# A helical minibinder against the ubiquitin-conjugating enzyme E2 G2

A tyrosine stands on the first helix of the ubiquitin-conjugating enzyme E2 G2, offering both an aromatic face and a hydroxyl group. Beyond it lie hydrophobic strands, loops rich in glutamate, and the helix near the enzyme's C-terminus. This surface was the site for a 70-residue minibinder with two helices.

Target sequence: MAGSALRRLMAEYKQLTLDPPEGIVAGPISEDNFFEWEALIAGPEGTCFEGGVFPARLIFPTDYPLSPPKMKFTCDMFHPNIFADGRVCISILHAPGDDPMGYELSAERWSPVQSVEKILLSVVSMLAEPNDESGANVDAAIMWREQRDEFNAIARRLVRKTLGLPA

Starting binder: NKKEKEEFISNAEDAVDEFSRLIEKNIKLDSDDDDDDDDDEEEAKKAIKKAKRIILRFLLKNIKIFEKLQ

Predicted structure:
């Protein structure tokens, strides 16, 4: 039996704050609106994103957890699975019938047993290992495959930008 | 309850330390040139200070939200 979306989000928030994953901080933007969250994601160690502090927003539907949230980075990003406007495109953010191009046939999709924590861990995994077959940013996907040094240079400039350093 | 609030605060301090560690590691890599002057050290301190401020502002907001749930 599904509880209310608010009850579920409050429970997930409590779990995330009492047992946080490494490099992830997330929670509602205010006590009056649990349907919009802010997250800070550390760039994964050993990658070109290392050292960056990447802010993002999650917007939850009123029927959560039946439907997934939408997620958007609020900083500049250059990544195959992130649209130019920051919207994140990974399989866990899509219900099974919401992938007409079949990009995510073998990848885990949204279901009510997923969680905000699993979404955020999937995003960290995406940053470390881009899925270049899912082209939210075609230029980034091509560059990741064919011009890795230039990709890394762009990523490192964006990392510095999140820290307020000159690019 | 009070024990959960204390655990939250401890986790928040750990998060600040972890983000700071990752940022320090990255800044040292970006500062790797033949120029060993104070400008490189000052740039690193400035970046770490800004990153800590961002993280602390986020966490202080979350402390207030967590208290409301208690």
């Amino acid at each position: 039996m599904a509880g209310s979306a608010l009850r579920r989000l409050m429970a997930e928030y409590k779990q995330l704050t009492l047992d946080p994953p490494e490099g992830i901080v997330a929670g509602p933007i205010s006590e009056d609106n649990f349907f919009e969250w802010e997250a800070l994601i550390a760039g994964p160690e050993g990658t070109c994103f290392e050292g960056g502090v990447f802010p993002a927003r999650l917007i939850f539907p009123t029927d959560y957890p039946l439907s997934p949230p939408k997620m958007k980075f609020t900083c500049d990003m250059f990544h195959p699975n992130i649209f130019a406007d920051g919207r994140v495109c990974i399989s866990i953010l899509h219900a099974p019938g919401d992938d007409p191009m079949g990009y995510e046939l073998s990848a885990e999709r949204w279901s009510p047993v997923q969680s905000v924590e699993k979404i955020l861990l999937s995003v960290v995994s995406m940053l470390a290992e881009p899925n270049d077959e899912s082209g939210a940013n075609v230029d980034a996907a091509i560059m990741w495959r064919e011009q890795r040094d230039e990709f890394n240079a762009i990523a490192r400039r964006l990392v510095r930008k999140t820290l307020g350093l000159p690019a | 309850n009070k024990k959960e609030k204390e655990e939250f605060i401890s986790n928040a301090e750990d998060a600040v330390d972890e983000f700071s560690r990752l940022i320090e590691k990255n800044i040292k890599l970006d500062s790797d040139d033949d120029d060993d002057d104070d400008d490189d050290e000052e740039e690193a301190k400035k970046a770490i200070k800004k990153a800590k401020r961002i993280i602390l502002r986020f966490l202080l907001k979350n402390i207030k939200i967590f208290e409301k749930l208690q």

All structures were computed, and every verdict on binding is a prediction drawn from a modeled interface, not a measurement. Each mutant carried one or more swaps in the binder and was compared with the incumbent, the best design up to that point. The starting design, which the modeling could not place on the target with confidence, was the first incumbent.

## The two binder helices

Asn26Lys + Phe58Trp + Ile65Phe ranked worse than the start. The swaps put a positive charge on helix 1 and two larger aromatic side chains on helix 2. Neither design had a dependable pose, so there were no contacts to explain the drop.

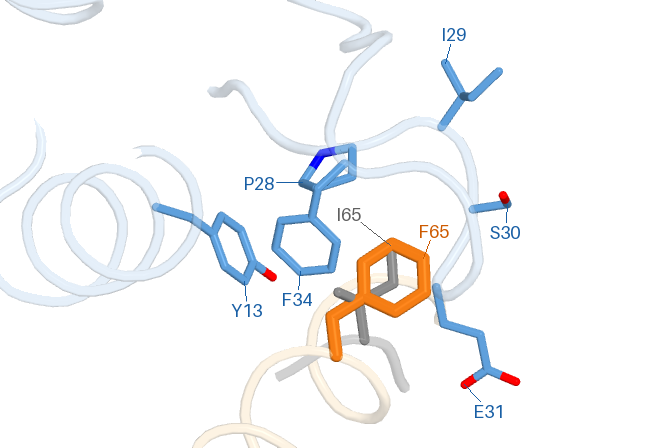
Ile65Phe near target Tyr13, Glu31 and Phe34, with the old side chain in gray, the new one in orange and the target's residues in blue. In every panel, a dashed line is a polar contact in that particular model; the text goes by what most predictions agree on, which may be fewer bonds.

Ala15Ile + Ala47Gly ranked far better and became the incumbent. The binder now settled into a defined position, where Ile15 on helix 1 lay against target Val25 and Gly47 on helix 2 only grazed target Leu163 and Leu165. A branched hydrophobic side chain plausibly covered the valine better than alanine could, and glycine may have left room for the leucines. Neither swap was tested alone.

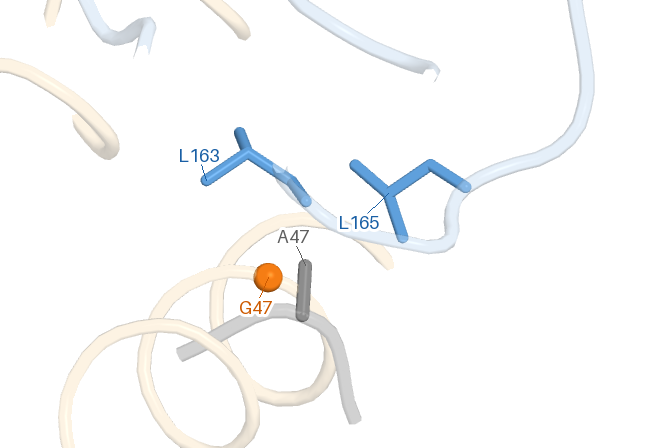
Ala47Gly beside target Leu163 and Leu165.

## The target's tyrosine and strands

Ile23Met + Asn62Tyr ranked far worse, and the pose became uncertain. In the incumbent, Ile23 had rested on target Gly51 and Leu163, while Asn62 on helix 2 had nestled against target Tyr13, hydrogen-bonding to it through both side chain and backbone. A large ring may not have fitted where the small amide did, although the more flexible methionine could also have contributed.

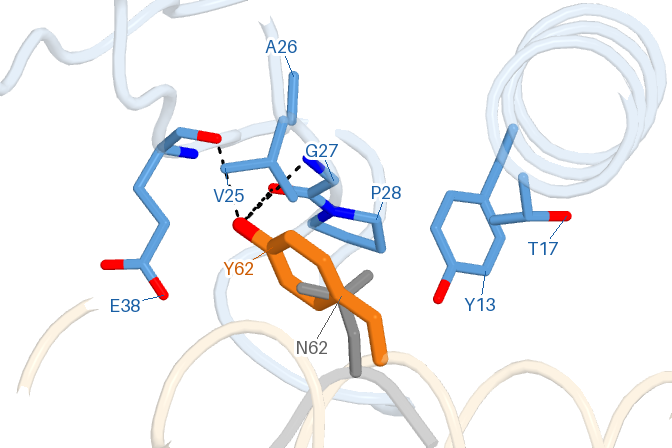
Asn62Tyr among target Tyr13, Thr17, Val25 and Ala26.

Glu4Asp + Phe58Trp + Ile65Val also ranked far worse, with no reliable placement. Glu4 had formed a salt bridge with target Lys14, Phe58 had covered the target's strands around Val25 and Leu40, and Ile65 had sat among target Tyr13, Ser30, Glu31 and Phe34. Shortening two of these side chains and enlarging the other could have spoiled the fit at any of the three places.

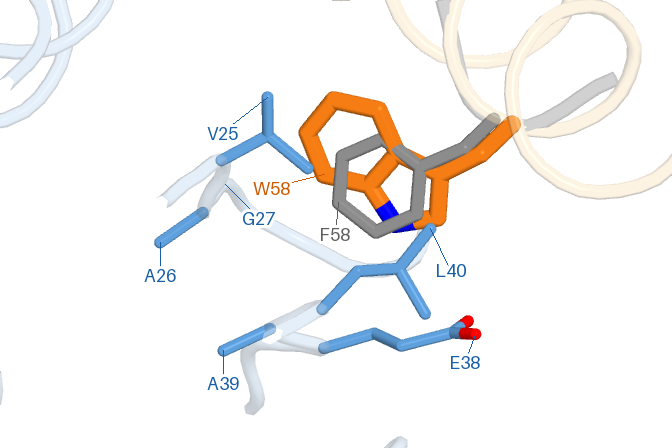
Phe58Trp over target Val25, Ala26, Glu38 and Leu40.

With Asn62Tyr + Ile65Thr + Lys68Arg, the ranking again fell far below the incumbent's and the defined pose was lost. Arginine kept the charge that had paired Lys68 with target Glu31, but threonine put a smaller, polar group into the aromatic niche of Ile65. Both mutants carrying Tyr62 had now fared badly, which cast suspicion on that swap without isolating it.

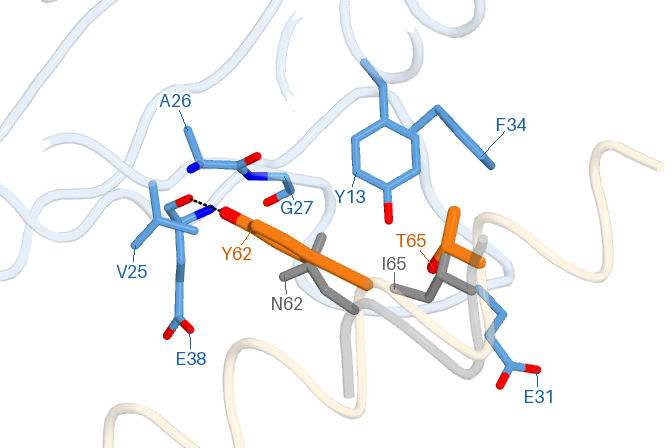
Asn62Tyr and Ile65Thr near target Tyr13, Glu31 and Phe34.

Phe19Trp + Lys46Phe ranked about the same and was not kept. Trp19 retained the phenylalanine's contacts with target Gly23, Ile41, Ala42 and Val53 and extended to Ile24 and Leu40. Phe46 leaned on target Gly164 and Leu165, where lysine had only brushed the leucine. Both rings were accommodated, but the added contact brought no net gain.

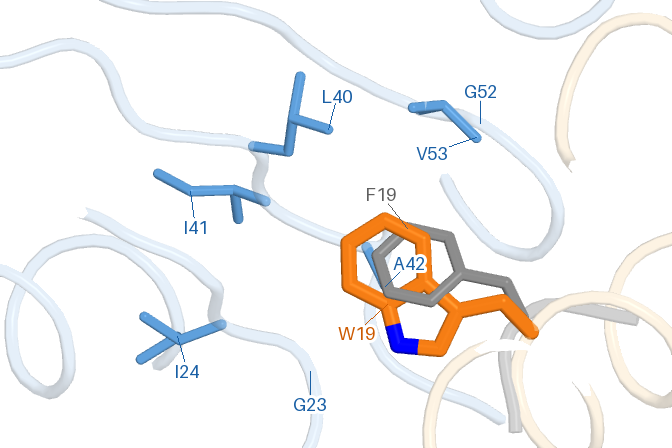
Phe19Trp against target Gly23, Leu40, Ile41, Ala42 and Val53.

## The borders of the site

Glu4His + Ile15Leu + Ala51Tyr ranked far worse and could not be placed confidently. The swaps removed the acid that had paired with target Lys14, reshaped the side chain on target Val25, and put a large ring where Ala51 had lightly touched target Val53 and Leu163. Crowding at position 51 was one possible cause.

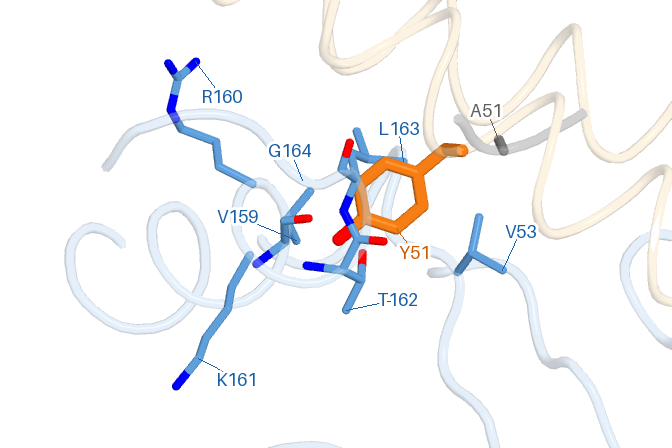
Ala51Tyr near target Val53 and Leu163, with the mutant laid onto the earlier design's pose.

Glu7Asp left the ranking about level, and the incumbent stayed. Early in helix 1, Glu7 had lain against target Leu18, which the shorter aspartate hardly reached. That contact seemed to contribute little.

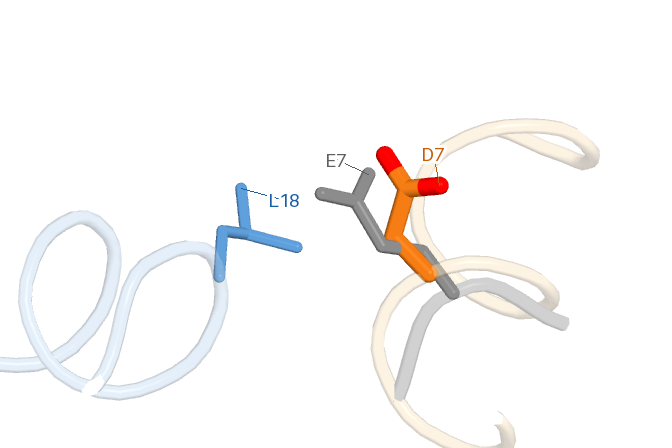
Glu7Asp beside target Leu18.

Ala51Leu, alone, ranked far worse and cost the binder its defined pose. The alanine's slight contact with target Val53 and Leu163 might have suggested a hydrophobic gap to fill. Taken with the tyrosine mutant, the result pointed instead to a tight spot where helix 2 had room for little more than a methyl group.

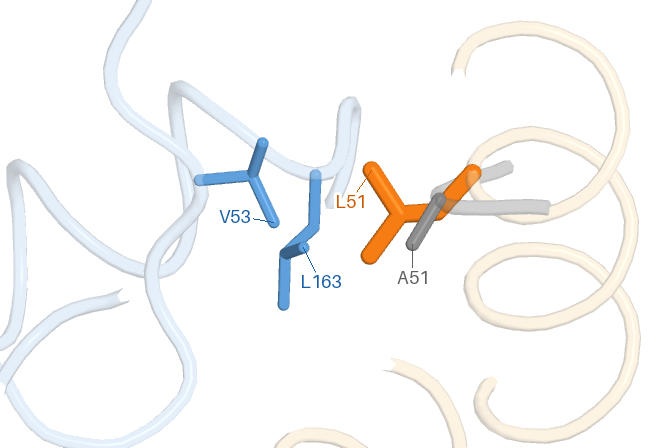
Ala51Leu facing target Val53 and Leu163.

## Helix 1 and the acidic loops

Glu18Arg ranked far worse. Binder Glu18 had touched target Glu22 and sat close to the like charges of both Glu22 and Glu45, so a positive residue looked chemically sensible. Yet Arg18 formed no salt bridge and only skimmed Glu22. Elsewhere, binder Asn11 lost target Pro20, while Ile23 gained target Val53 and Phe66 gained target Lys14. These shifts did not readily explain so large a drop.

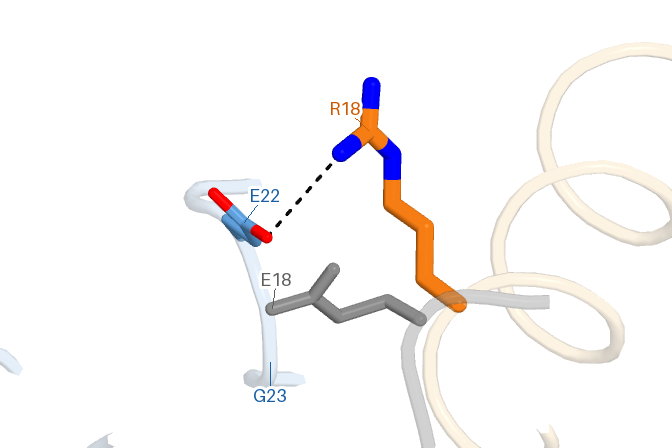
Glu18Arg beside target Glu22 and Gly23.

Glu7Leu + Asp30Phe + Leu69Arg ranked far worse too, leaving no trustworthy pose. Glu7 had contacted target Leu18, and Asp30 had lain at the fringe of target Arg156 and Arg160. Leu69, at the end of helix 2, had occupied a hydrophobic patch of target Met10, Tyr13 and Phe34. A charge in that patch was the likeliest culprit, though the other swaps could not be cleared.

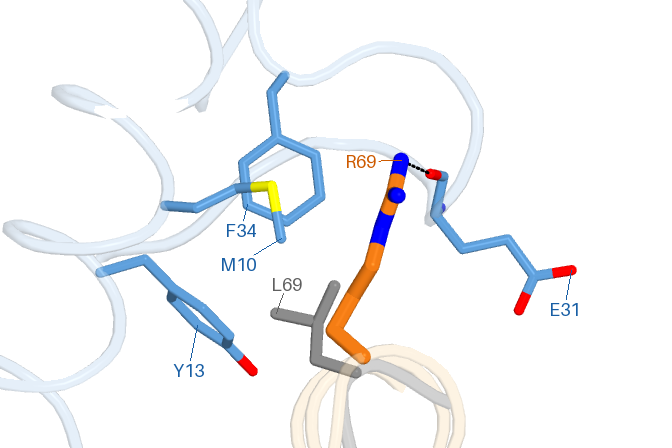
Leu69Arg near target Met10, Tyr13 and Phe34.

The conservative swap Glu18Asp ranked worse. Asp18 still touched target Glu22, like charge included, but was no longer near Glu45. Binder Asn11 lost its hydrogen bond to the backbone of target Thr17, Phe66 lost contact with that threonine, and Lys25 shifted its packing from target Glu50 to Glu45. Both single swaps at position 18 had disturbed Asn11, hinting that glutamate helped seat helix 1 despite its charge.

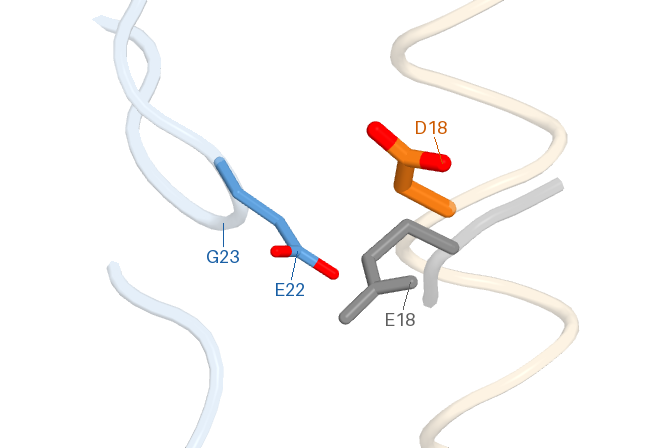
Glu18Asp beside target Glu22 and Gly23.

Glu7Arg + Asn26Val also ranked worse. Arg7 kept the contact with target Leu18. Asn26 had hydrogen-bonded to the backbone of target Glu50 and touched both Glu50 and Gly51, whereas Val26 kept only the glycine. Binder Phe19 also lost target Ile41. The missing hydrogen bond, which a valine side chain cannot make, was a plausible cause.

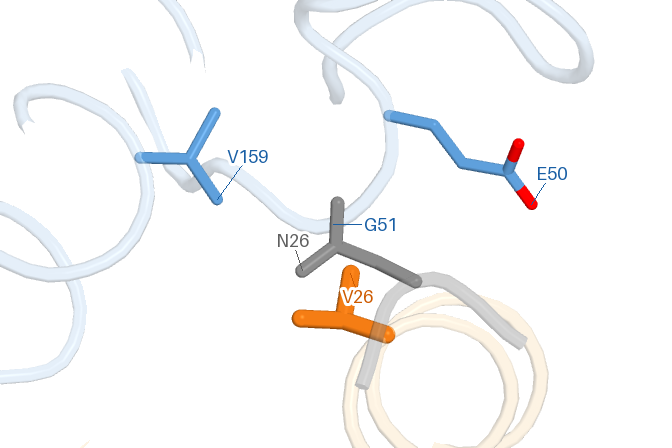
Asn26Val near target Glu50 and Gly51.

Leu29Val ranked worse as well. Leu29 had just reached target Glu50, and valine made no lasting contact with the target. So faint a contact explained little, and valine's lower preference for helices may have mattered more.

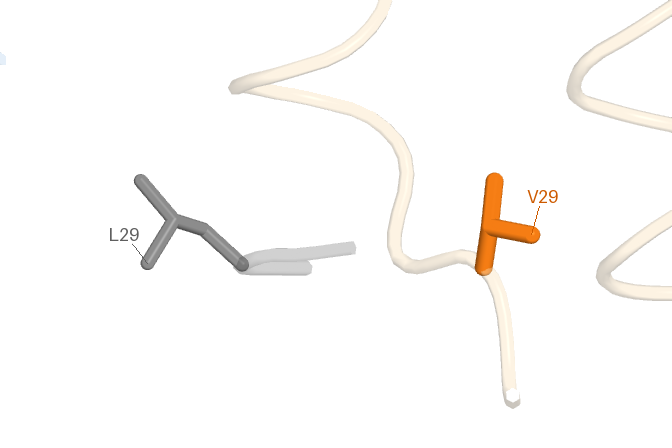
Leu29Val, with the old binder laid onto the new pose and no target residue close enough to be drawn.

Leu22Arg ranked better and took over as the incumbent. Leu22 had been a hydrophobic side chain lying against two target acids, Glu45 and Glu50. Arg22 lay along target Ala42 and Glu45 and hydrogen-bonded to the backbone of Gly43. A long side chain with a hydrogen-bonding tip apparently suited this loop, even though binder Lys25 lost its salt bridge with target Glu45 in this mutant.

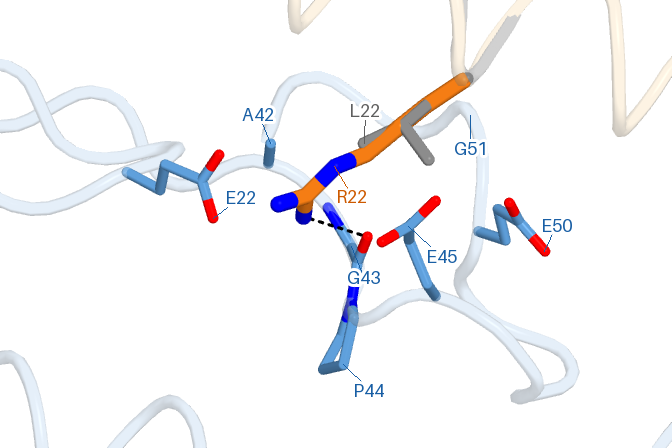
Leu22Arg by target Ala42, Gly43, Glu45 and Glu50.

## Helix 2 across the target's surface

Asp30Glu + Glu43Leu + Phe58Leu ranked about even with the new incumbent and was set aside. Glu30 preserved a salt bridge that Asp30 now made with target Arg156. Leu43 touched target Pro166 but gave up the glutamate's salt bridge with Arg160 and contact with Leu165. Leu58 kept target Val25, Glu38 and Leu40 while releasing Ala26 and Ala39. Binder Asn62 gained a hydrogen bond to the backbone of target Ala26, and the backbone of Phe66 gained one to target Tyr13. Gains and losses may have canceled.

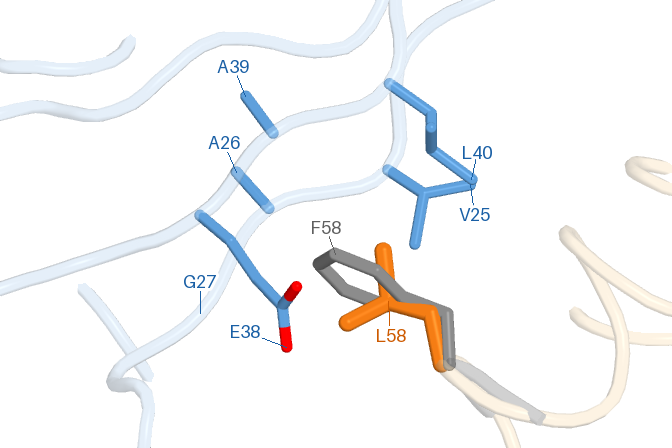
Phe58Leu over target Val25, Glu38 and Leu40.

Glu7Arg + Lys50His + Phe58Leu ranked better and replaced the incumbent. Arg7 stayed against target Leu18 and added a hydrogen bond to its backbone. His50 extended the lysine's contact with target Leu163 to Gly164. Leu58 again had a smaller footprint than phenylalanine, and binder Ile55 now reached target Leu40. The new hydrogen bonds from Asn62 and Phe66 reappeared, suggesting that leucine let helix 2 settle differently. Still, Arg7 and Leu58 had each appeared in a mutant that brought no gain, and His50 was never tested alone, so the credit stayed with the combination.

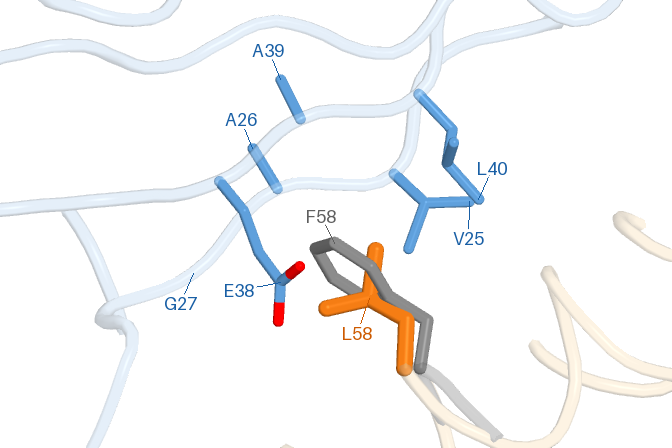
Phe58Leu above target Val25, Ala26, Glu38 and Leu40.

Glu18Asn + Leu59Ala + Asn62Val ranked far worse, and the binder's position became uncertain. Leu59 had only brushed target Val25, but Asn62 had linked target Tyr13 and the backbone of Ala26 through hydrogen bonds. Valine removed the amide, while asparagine altered the already sensitive position 18. Either could have accounted for the loss.

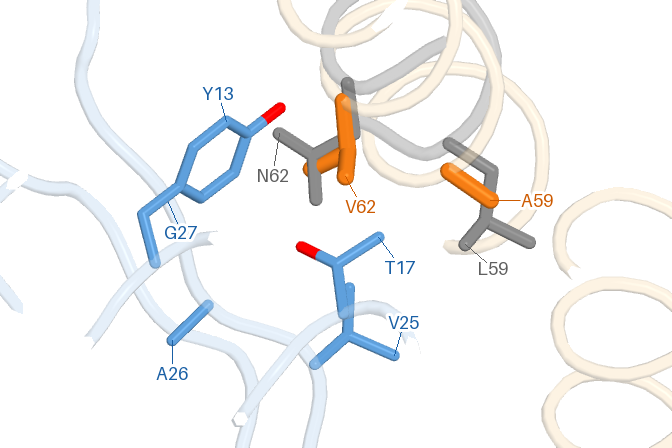
Asn62Val and Leu59Ala near target Tyr13, Val25 and Ala26.

Lys64Arg made no real difference to the ranking and was not carried forward. Neither side chain held a steady contact with the target, consistent with a position on helix 2 that faced solvent.

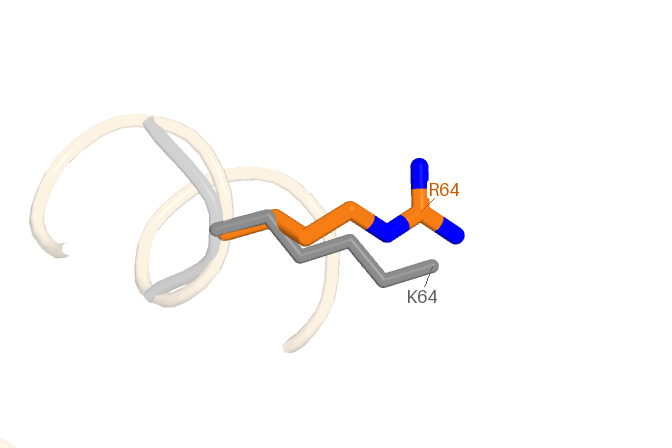
Lys64Arg, with no target residue close enough to be drawn.

## What the target wants from a binder

The best design overall carried Glu7Arg + Ala15Ile + Leu22Arg + Ala47Gly + Lys50His + Phe58Leu. It ranked far better than the start and had a confidently predicted interface.

Final binder: NKKEKERFISNAEDIVDEFSRRIEKNIKLDSDDDDDDDDDEEEAKKGIKHAKRIILRLLLKNIKIFEKLQ

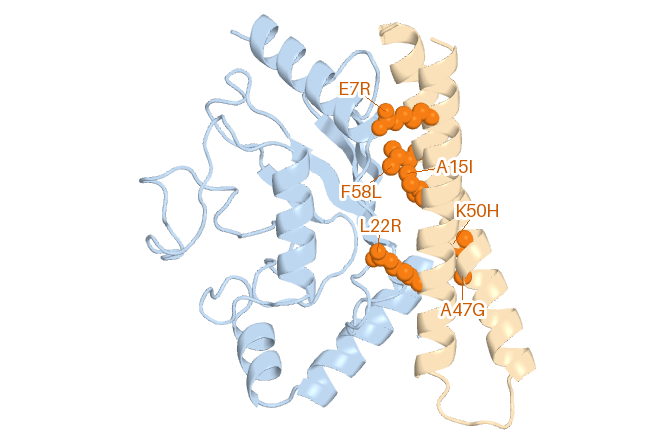
The whole final complex, with the target in pale blue, the binder in pale orange and the side chains that differ from the start as orange spheres.

The predictions favored hydrophobic side chains over the target's strands: binder Ile15 on Val25, an aromatic residue at position 19 on Ile41, Ala42 and Val53, and Ile54, Ile55 and Leu58 on Leu40. Around target Tyr13, they favored the small amide of Asn62, followed by hydrophobic Ile65, Phe66 and Leu69, though this evidence came from combined swaps and modeled contacts.

At the borders, the preferred side chains could hydrogen-bond to the target's backbone: binder Arg7 to Leu18, Arg22 to Gly43 and Asn26 to Glu50. Modeled salt bridges ringed the site, including binder Glu4 with target Lys14, Glu43 with Arg160, Arg57 and Lys61 with Glu38, and Lys68 with Glu31. Facing target Leu163, the favored residues at binder positions 47 and 51 were small.

The predictions argued most directly against bulk at position 51, valine at 29, and replacing Glu18, even with an opposite charge. Less directly, they disfavored losing Asn62 or making positions 65 and 69 polar. Extra contact and matching charges did not, by themselves, ensure better predicted binding.